# Side chains at the interface of a FliJ minibinder

Our target was the flagellar protein FliJ from Comamonadaceae: MSRQLLKTLALAIELAERRRDAASQALGQAQQRRVAAEQQLAQLSGYAQETEQRWESQARISALPELMLHHHRFMARLDEAIAMQRRAVAEQLRREEMARQALLQAELRVATLRQAVRRKEEAMALVQTRRDQRQTDEMAAVRHALTRRQQAEEEEHGH

Our starting point was a minibinder of 64 residues: MISPERREELARRLIAFMERFDRQEDPFSSPENLRILRQIGDFSNLLAAGEEVDEEAFERLVRR

Backbone model:
Amino acid sequence: MSRQLLKTLALAIELAERRRDAASQALGQAQQRRVAAEQQLAQLSGYAQETEQRWESQARISALPELMLHHHRFMARLDEAIAMQRRAVAEQLRREEMARQALLQAELRVATLRQAVRRKEEAMALVQTRRDQRQTDEMAAVRHALTRRQQAEEEEHGH
Amino acid sequence: MISPERREELARRLIAFMERFDRQEDPFSSPENLRILRQIGDFSNLLAAGEEVDEEAFERLVRR
């Protein structure tokens, strides 16, 4: 009975450890996606700043109204893309936090199962120690009683 | 320096290309589209300055 329970718990620990390892890999992947999204945002924001600076230095020389309107539309579209990328970064941050919480839960599951096994093994060891001590005490009591009986028998038959 | 007439012609073609590019569902989401966007911006700045453009590179862009 107890040996079968320990075998069942060992299998549960092995499964929980596989799930913890999978959650750890998932967190690493989520971190990589978040970093990549942040890098893309930085590149886009940097390009927008550089393009506007170049345009400002040149636009006073140029008199093509179609290019002026085009530039303003282009920058507005670029600002929209930046806003969308900021939302994408926020979503990746949320996914990373969810992955981190999943790993924490998987780690807690492993720790809980291992503590349960440890407590069960300690309880079984204590029960065995108490059985061993009672057996030793019982053998000593039997030996003591036999010794007293022999002594009493020797006294009755001596004289 | 490019002629004003050629400058206007190239500007109109670039603007038309940008409108086509902008019709994509998510034109700013891929690395390739970001490279195209940078090329559009670079040509826009050259045309605004009246500077000569690499017309082979321009044709490769607007024919996409």
């Amino acid at each position: 009975m107890s040996r079968q329970l320990l075998k069942t718990l060992a299998l549960a620990i092995e499964l929980a450890e596989r799930r913890r390892d999978a959650a750890s890999q998932a967190l690493g992947q989520a971190q990589q996606r978040r970093v990549a999204a942040e890098q893309q945002l930085a590149q886009l924001s940097g390009y927008a700043q550089e393009t506007e600076q170049r345009w400002e230095s040149q636009a006073r020389i140029s008199a093509l109204p179609e290019l002026m309107l085009h530039h303003h539309r282009f920058m507005a579209r670029l600002d929209e893309a930046i806003a969308m990328q900021r939302r994408a970064v926020a979503e990746q941050l949320r996914r990373e936090e969810m992955a981190r919480q999943a790993l924490l839960q998987a780690e807690l599951r492993v720790a809980t199962l291992r503590q349960a096994v440890r407590r069960k093994e300690e309880a079984m060891a204590l029960v065995q120690t108490r059985r061993d001590q009672r057996q030793t005490d019982e053998m000593a009591a039997v030996r003591h009683a036999l010794t007293r009986r022999q002594q009493a028998e020797e006294e009755e038959h001596g004289h | 320096m490019i002629s004003p007439e050629r400058r206007e012609e190239l500007a109109r073609r670039l603007i038309a290309f940008m409108e086509r590019f902008d019709r994509q569902e998510d034109p700013f989401s891929s690395p390739e589209n970001l490279r195209i966007l940078r090329q559009i911006g670079d040509f826009s700045n050259l045309l605004a300055a009246g500077e000569e453009v690499d017309e082979e590179a321009f044709e490769r862009l607007v024919r996409r």

The site was a mostly helical surface of FliJ. It offered the aromatic rings of Tyr47, Trp55, His70 and Phe74, the aliphatic side chains of Leu64 and Leu67, and the positive charges of Arg54 and Arg77. The binder met it with two helices and the loop between them. Every structure here was computed, and every verdict on binding was a prediction from the modelled interface, with nothing measured. Each mutant was built on the running best and compared with it.

## A11L and L37F

The A11L and L37F changes were predicted to help binding. The binder's Leu11 touched the target's Leu67, as alanine had. At position 37, leucine had rested against FliJ's Phe74 and made a backbone hydrogen bond to its Tyr47. Phenylalanine gave up that bond but spread across the target's Phe74, Arg77 and Leu78. Elsewhere, FliJ's Arg73 gained a contact with the binder's Met18 and a salt bridge with its Glu19. Larger nonpolar side chains probably filled the interface better, though neither mutation was tested alone. Both were carried forward.

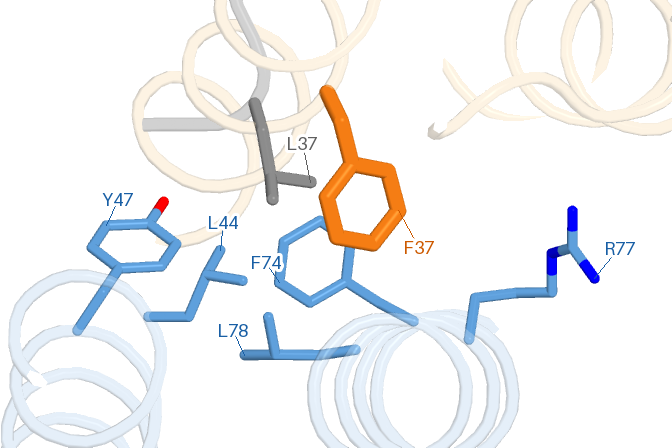
L37F, with the old side chain in gray, the new one in orange, and target residues including Phe74, Arg77 and Leu78 in blue. Dashes in these pictures mark polar contacts in a single prediction; the text goes by what most predictions agree on, which may be fewer bonds.

## S44I and N45L

With S44I and N45L in place, the binder was predicted to fall far short of the running best. Its Ser44 had hydrogen-bonded to the target's His70, and its Asn45 had lain against the target's Arg54. The mutant could not be placed reliably on FliJ. This stretch may need small polar side chains, but we could not tell which replacement mattered.

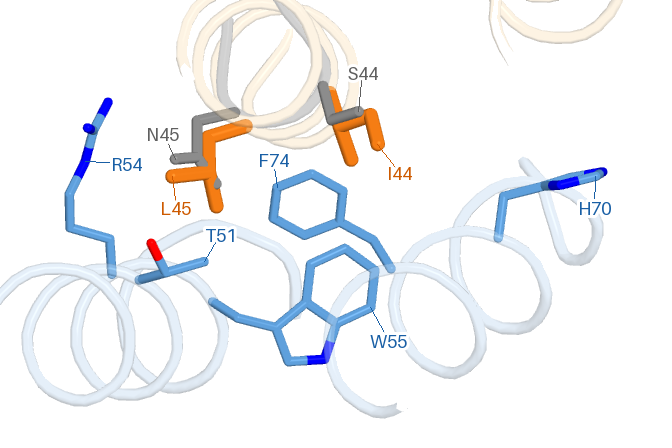
S44I and N45L near the target's Arg54, Trp55 and His70.

## L14H and M18H

When introduced into this binder, L14H and M18H impaired modelled binding. The binder's Leu14 had only grazed FliJ's His70, and histidine there found no lasting partner. Its Met18 had touched the target's His70, Arg73, Phe74 and Arg77. Histidine at 18 kept the two rings and hydrogen-bonded to His70. The binder shifted, gaining some contacts through its loop while its Phe37 left the target's Arg77 and Leu78. That rearrangement may have cost more than the new contacts returned.

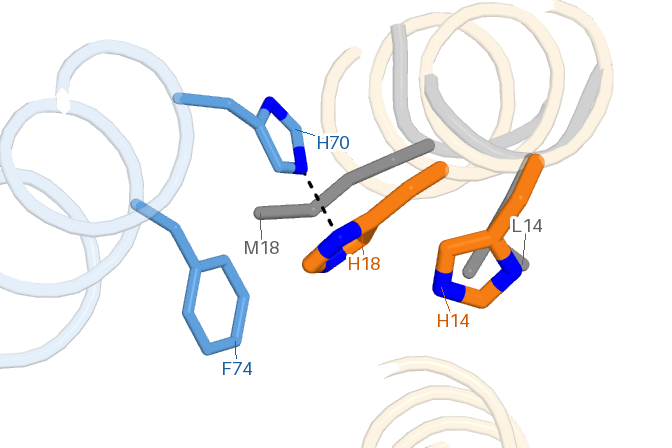
L14H and M18H beside the target's His70 and Phe74, with the old binder laid onto the new pose.

## R38F

Once R38F was introduced, the predicted interaction strengthened. On the binder's second helix, Arg38 had engaged only the target's Tyr47, through packing and a backbone hydrogen bond. Phenylalanine preserved both and also reached FliJ's Gln43 and Leu44. Farther along, the binder's Ala49 gained a backbone hydrogen bond to the target's Gln58. An aromatic ring plausibly suited this leucine and tyrosine surface better than a flexible, charged chain. This mutant became the running best.

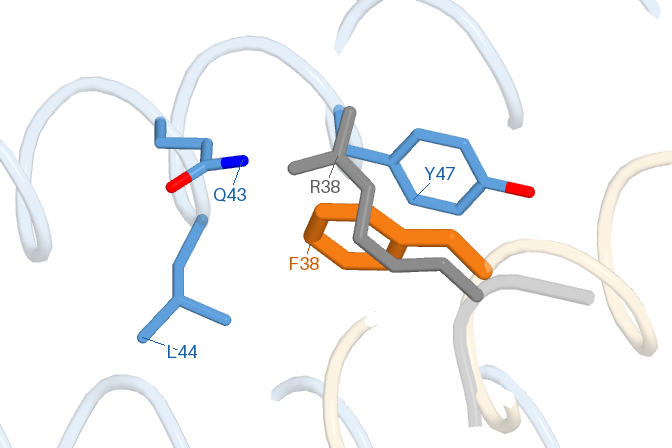
R38F with the target's Gln43, Leu44 and Tyr47.

## D42L

The D42L mutant was predicted to bind far less tightly than the running best. Asp42, on the binder's second helix, had held the target's Tyr47 through both backbone and side-chain hydrogen bonds. With leucine, no dependable bound arrangement emerged. Leucine is shaped much like aspartate, but its side chain cannot hydrogen-bond, so the missing carboxylate was the likely cause.

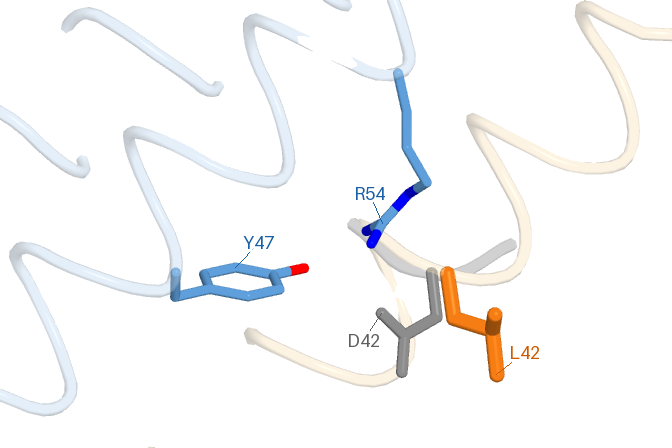
D42L with the target's Tyr47 and Arg54.

## F38E

Predicted affinity after F38E was sharply reduced. The binder's Phe38 had covered FliJ's Gln43, Leu44 and Tyr47, and the glutamate mutant had no convincing position on the target. Arginine had been workable here, so simply carrying a charge was probably not the whole problem. Glutamate likely offered too little nonpolar surface while bringing a carboxylate close to a greasy patch.

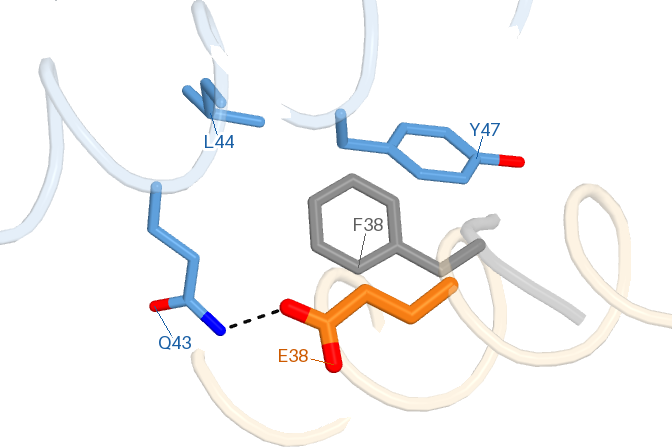
F38E with the target's Gln43, Leu44 and Tyr47.

## F28I and I40H

The F28I and I40H changes badly hurt computed binding. In the binder's loop, Phe28 had leaned on FliJ's Arg77 and Ala81, whereas isoleucine touched its Ala81 and Met84. Histidine at binder position 40 kept isoleucine's contact with the target's Phe74 and added packing and a hydrogen bond to its His70. Meanwhile, the binder's Met18 lost both of those partners. Either the missing loop ring or a polar group in a nonpolar cluster could have been responsible.

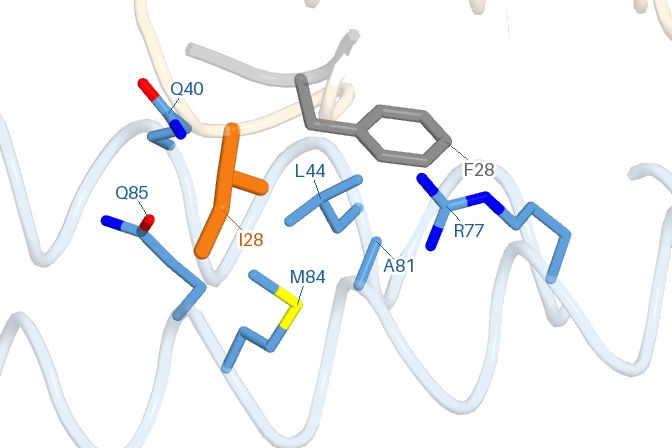
F28I among target residues including Arg77, Ala81 and Met84.

## D26E

With D26E in place, the binder roughly matched the running best in the prediction. Its loop residue Asp26 had just brushed the target's Met84, and glutamate made no consistent contact. The backbone hydrogen bond from binder Ala49 to target Gln58 also disappeared. A conservative swap at the rim apparently mattered little, and it was not kept.

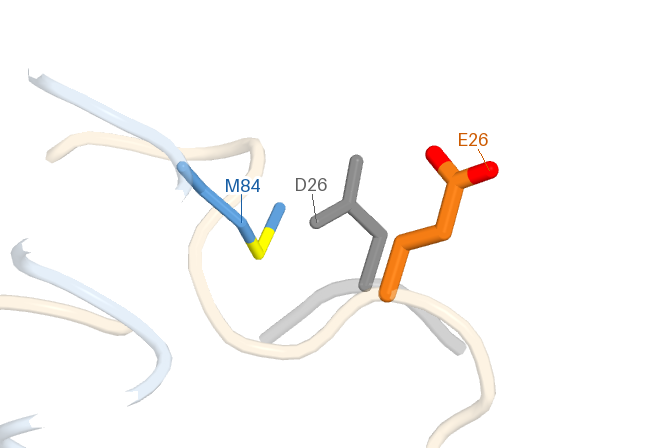
D26E near the target's Met84.

## D42E and A48V

When introduced together, D42E and A48V severely impaired predicted binding. The binder's Asp42 had bonded to FliJ's Tyr47, and its Ala48 had sat against FliJ's Trp55 and Leu67. There was no trustworthy mutant complex to inspect. Glutamate may have carried the charge too far out, or branched valine may have crowded a space that fitted alanine.

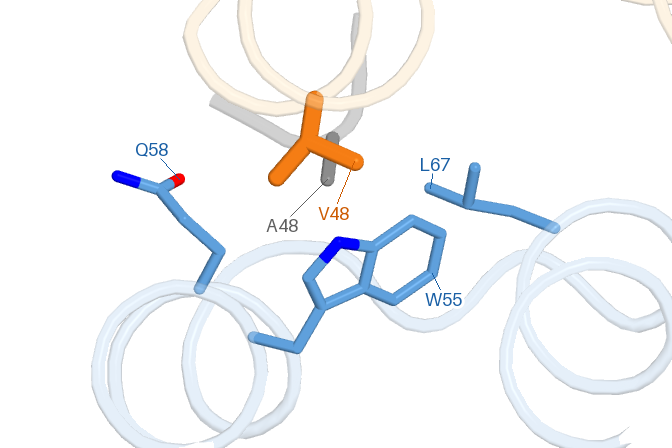
A48V with the target's Trp55, Gln58 and Leu67.

## S44A and N45R

Once S44A and N45R were introduced, the modelled interaction weakened greatly. Alanine at binder position 44 lost serine's hydrogen bond to FliJ's His70 and touched its Leu67 instead. Arginine at 45 reached the target's Gln58 but put a positive charge near the target's Arg54, where asparagine had rested. The binder moved, and its Leu11 slid from FliJ's Glu66 and Leu67 to Leu64. Charge repulsion was a plausible contributor, as was the lost hydrogen bond.

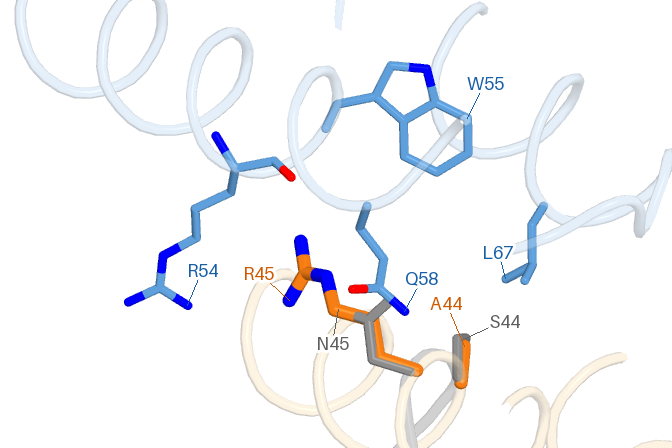
S44A and N45R with the target's Arg54, Gln58 and Leu67, the old binder laid onto the new pose.

## L14F and F38E

The complex with the L14F and F38E mutant was expected to hold far less tightly than the running best, and its geometry remained uncertain. The binder's Leu14 had hardly met FliJ's His70, while its Phe38 had covered the patch around FliJ's Tyr47. F38E alone had already caused a large predicted loss, so we learned little about position 14.

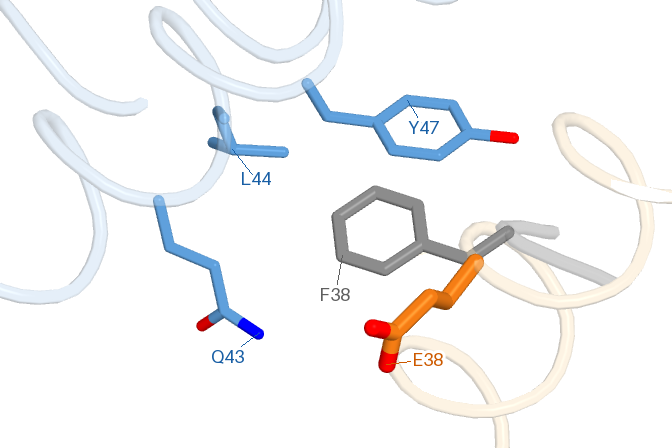
F38E with the target's Gln43, Leu44 and Tyr47, the mutant laid onto the earlier pose.

## M18A

Computed affinity after M18A was essentially unchanged. On the binder's first helix, Met18 had lain against the target's His70 and Phe74, while alanine scarcely reached His70. That helix also lost contacts with FliJ's Leu64 and Glu66, and the binder's Phe28 gained one with FliJ's Leu44. Methionine's bulk therefore seemed dispensable, although the running best retained it.

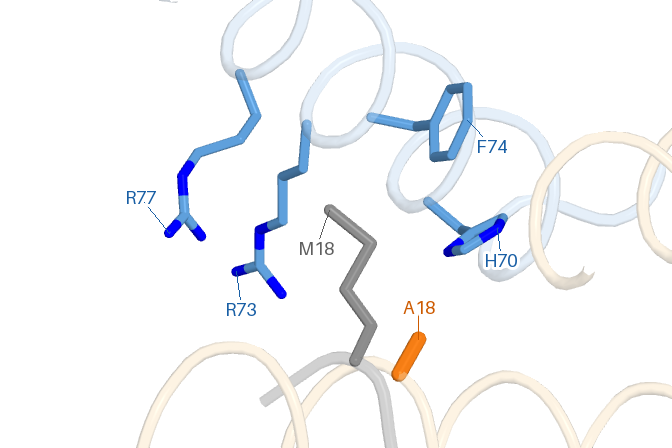
M18A with the target's His70, Arg73, Phe74 and Arg77.

## E8W and D22Y

The E8W and D22Y changes were predicted to hurt binding severely. On the first helix, the binder's Glu8 had touched the target's Leu64, and its Asp22 had formed a salt bridge with the target's Arg77. No clear binding mode emerged for the mutant. Losing the salt bridge was one possible cause, and having to fit bulky rings was another.

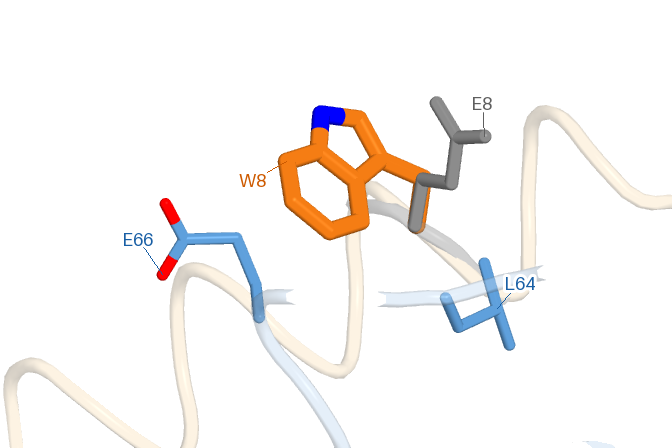
E8W near the target's Leu64 and Glu66.

## F37R and I40W

With F37R and I40W in place, the binder was predicted to underperform the running best by a wide margin. Its Phe37 and Ile40 had both pressed against FliJ's Phe74, with Phe37 also reaching FliJ's Arg77 and Leu78. The mutant's placement was unresolved. Arginine may have been repelled by the target's Arg77, and tryptophan may have been too large for its space.

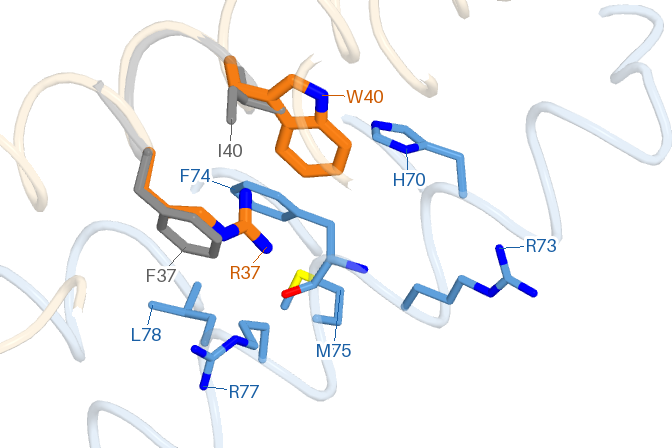
F37R and I40W around the target's Phe74, Arg77 and Leu78, the mutant laid onto the earlier pose.

## F28Y and D42L

When introduced into this binder, F28Y and D42L greatly impaired modelled binding and left no reliable complex. The binder's Phe28 had contacted FliJ's Arg77 and Ala81, and its Asp42 had bonded to FliJ's Tyr47. D42L had been enough for such a loss by itself, so whether the loop could accept tyrosine stayed open.

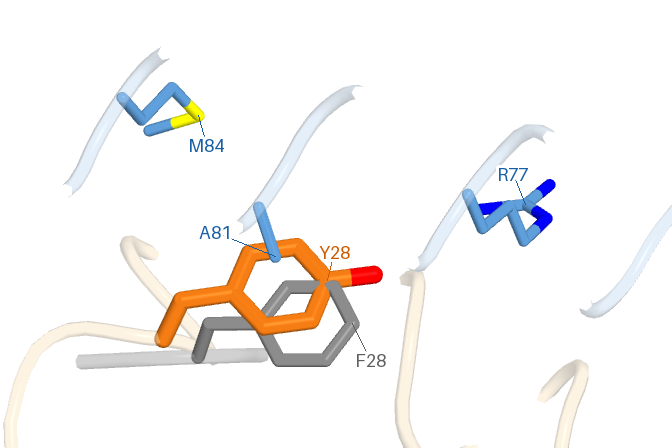
F28Y with the target's Arg77, Ala81 and Met84.

## D22K

Once D22K was introduced, the predicted interaction weakened drastically. The binder's Asp22 had paired with the target's Arg77, and the lysine mutant found no well-defined seat on FliJ. Reversing the charge probably turned an attraction into a repulsion. A role for this salt bridge also fitted the earlier mutant containing D22Y.

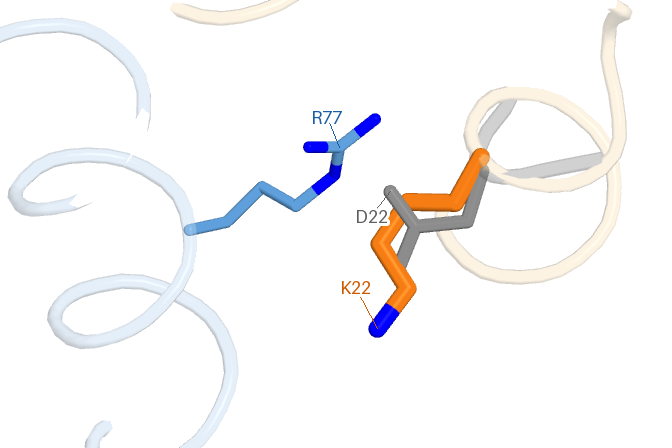
D22K beside the target's Arg77, the mutant laid onto the earlier pose.

## L11M and M18S

The L11M and M18S mutant was predicted to bind more tightly than the running best. Methionine at binder position 11 kept leucine's contacts with FliJ's Glu66 and Leu67 and extended to its Leu64. Serine at 18 gave up the target's Phe74 but stayed against its His70 and hydrogen-bonded to it. The binder's Arg7 gained target Leu64, and its Phe28 gained target Leu44 and Leu78. In exchange, binder Ser44 lost its bond to target His70, and binder Ala48 left target Leu67.

A longer, flexible chain at 11 and a compact polar one at 18 may have let the binder settle better, but their contributions could not be separated. Both were kept.

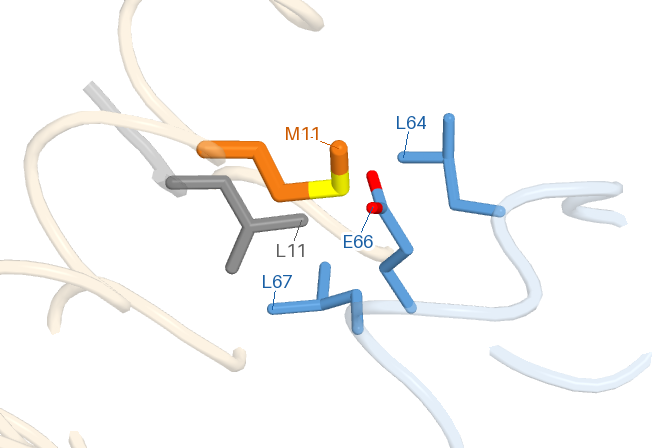
L11M with the target's Leu64, Glu66 and Leu67.

## A11M, M18S, L37F and R38F together

That mutant was the best of the series, and its predicted binding was far better than that of the starting design.

Its sequence was: MISPERREELMRRLIAFSERFDRQEDPFSSPENLRIFFQIGDFSNLLAAGEEVDEEAFERLVRR

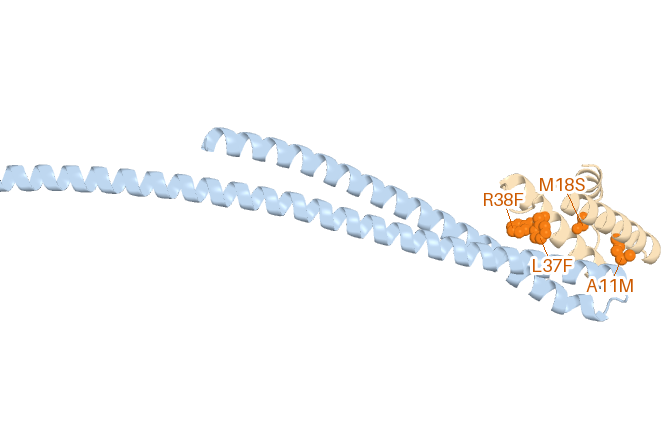
The whole final complex, with the target in pale blue, the binder in pale orange, and side chains that differ from the start as orange spheres.

So what did this target want from a binder? The predictions favored a nonpolar center rich in aromatic rings. The clearest case was phenylalanine at binder position 38, against FliJ's Gln43, Leu44 and Tyr47. The binder's Phe37 and Ile40 covered the target's Phe74, its loop residue Phe28 spanned the target's Leu44, Arg77, Leu78 and Ala81, and its long Met11 reached the target's Leu64 and Leu67. Support for those choices came only from paired mutations.

Around that center, the predictions favored short polar side chains. These were aspartate at binder position 42 for FliJ's Tyr47 and Arg54, and aspartate at 22 near its Arg77, although that last salt bridge was not among the final contacts. Less certainly, they favored keeping the binder's Ser44, Asn45 and Ala48. Position 18 could be small, with serine offering a hydrogen bond to the target's His70.

The predictions argued most directly against lysine at 22, glutamate at 38 and leucine at 42. More broadly, they suggested avoiding positive charges beside FliJ's arginines, polar groups in the nonpolar center, and greasy replacements for the polar residues around it.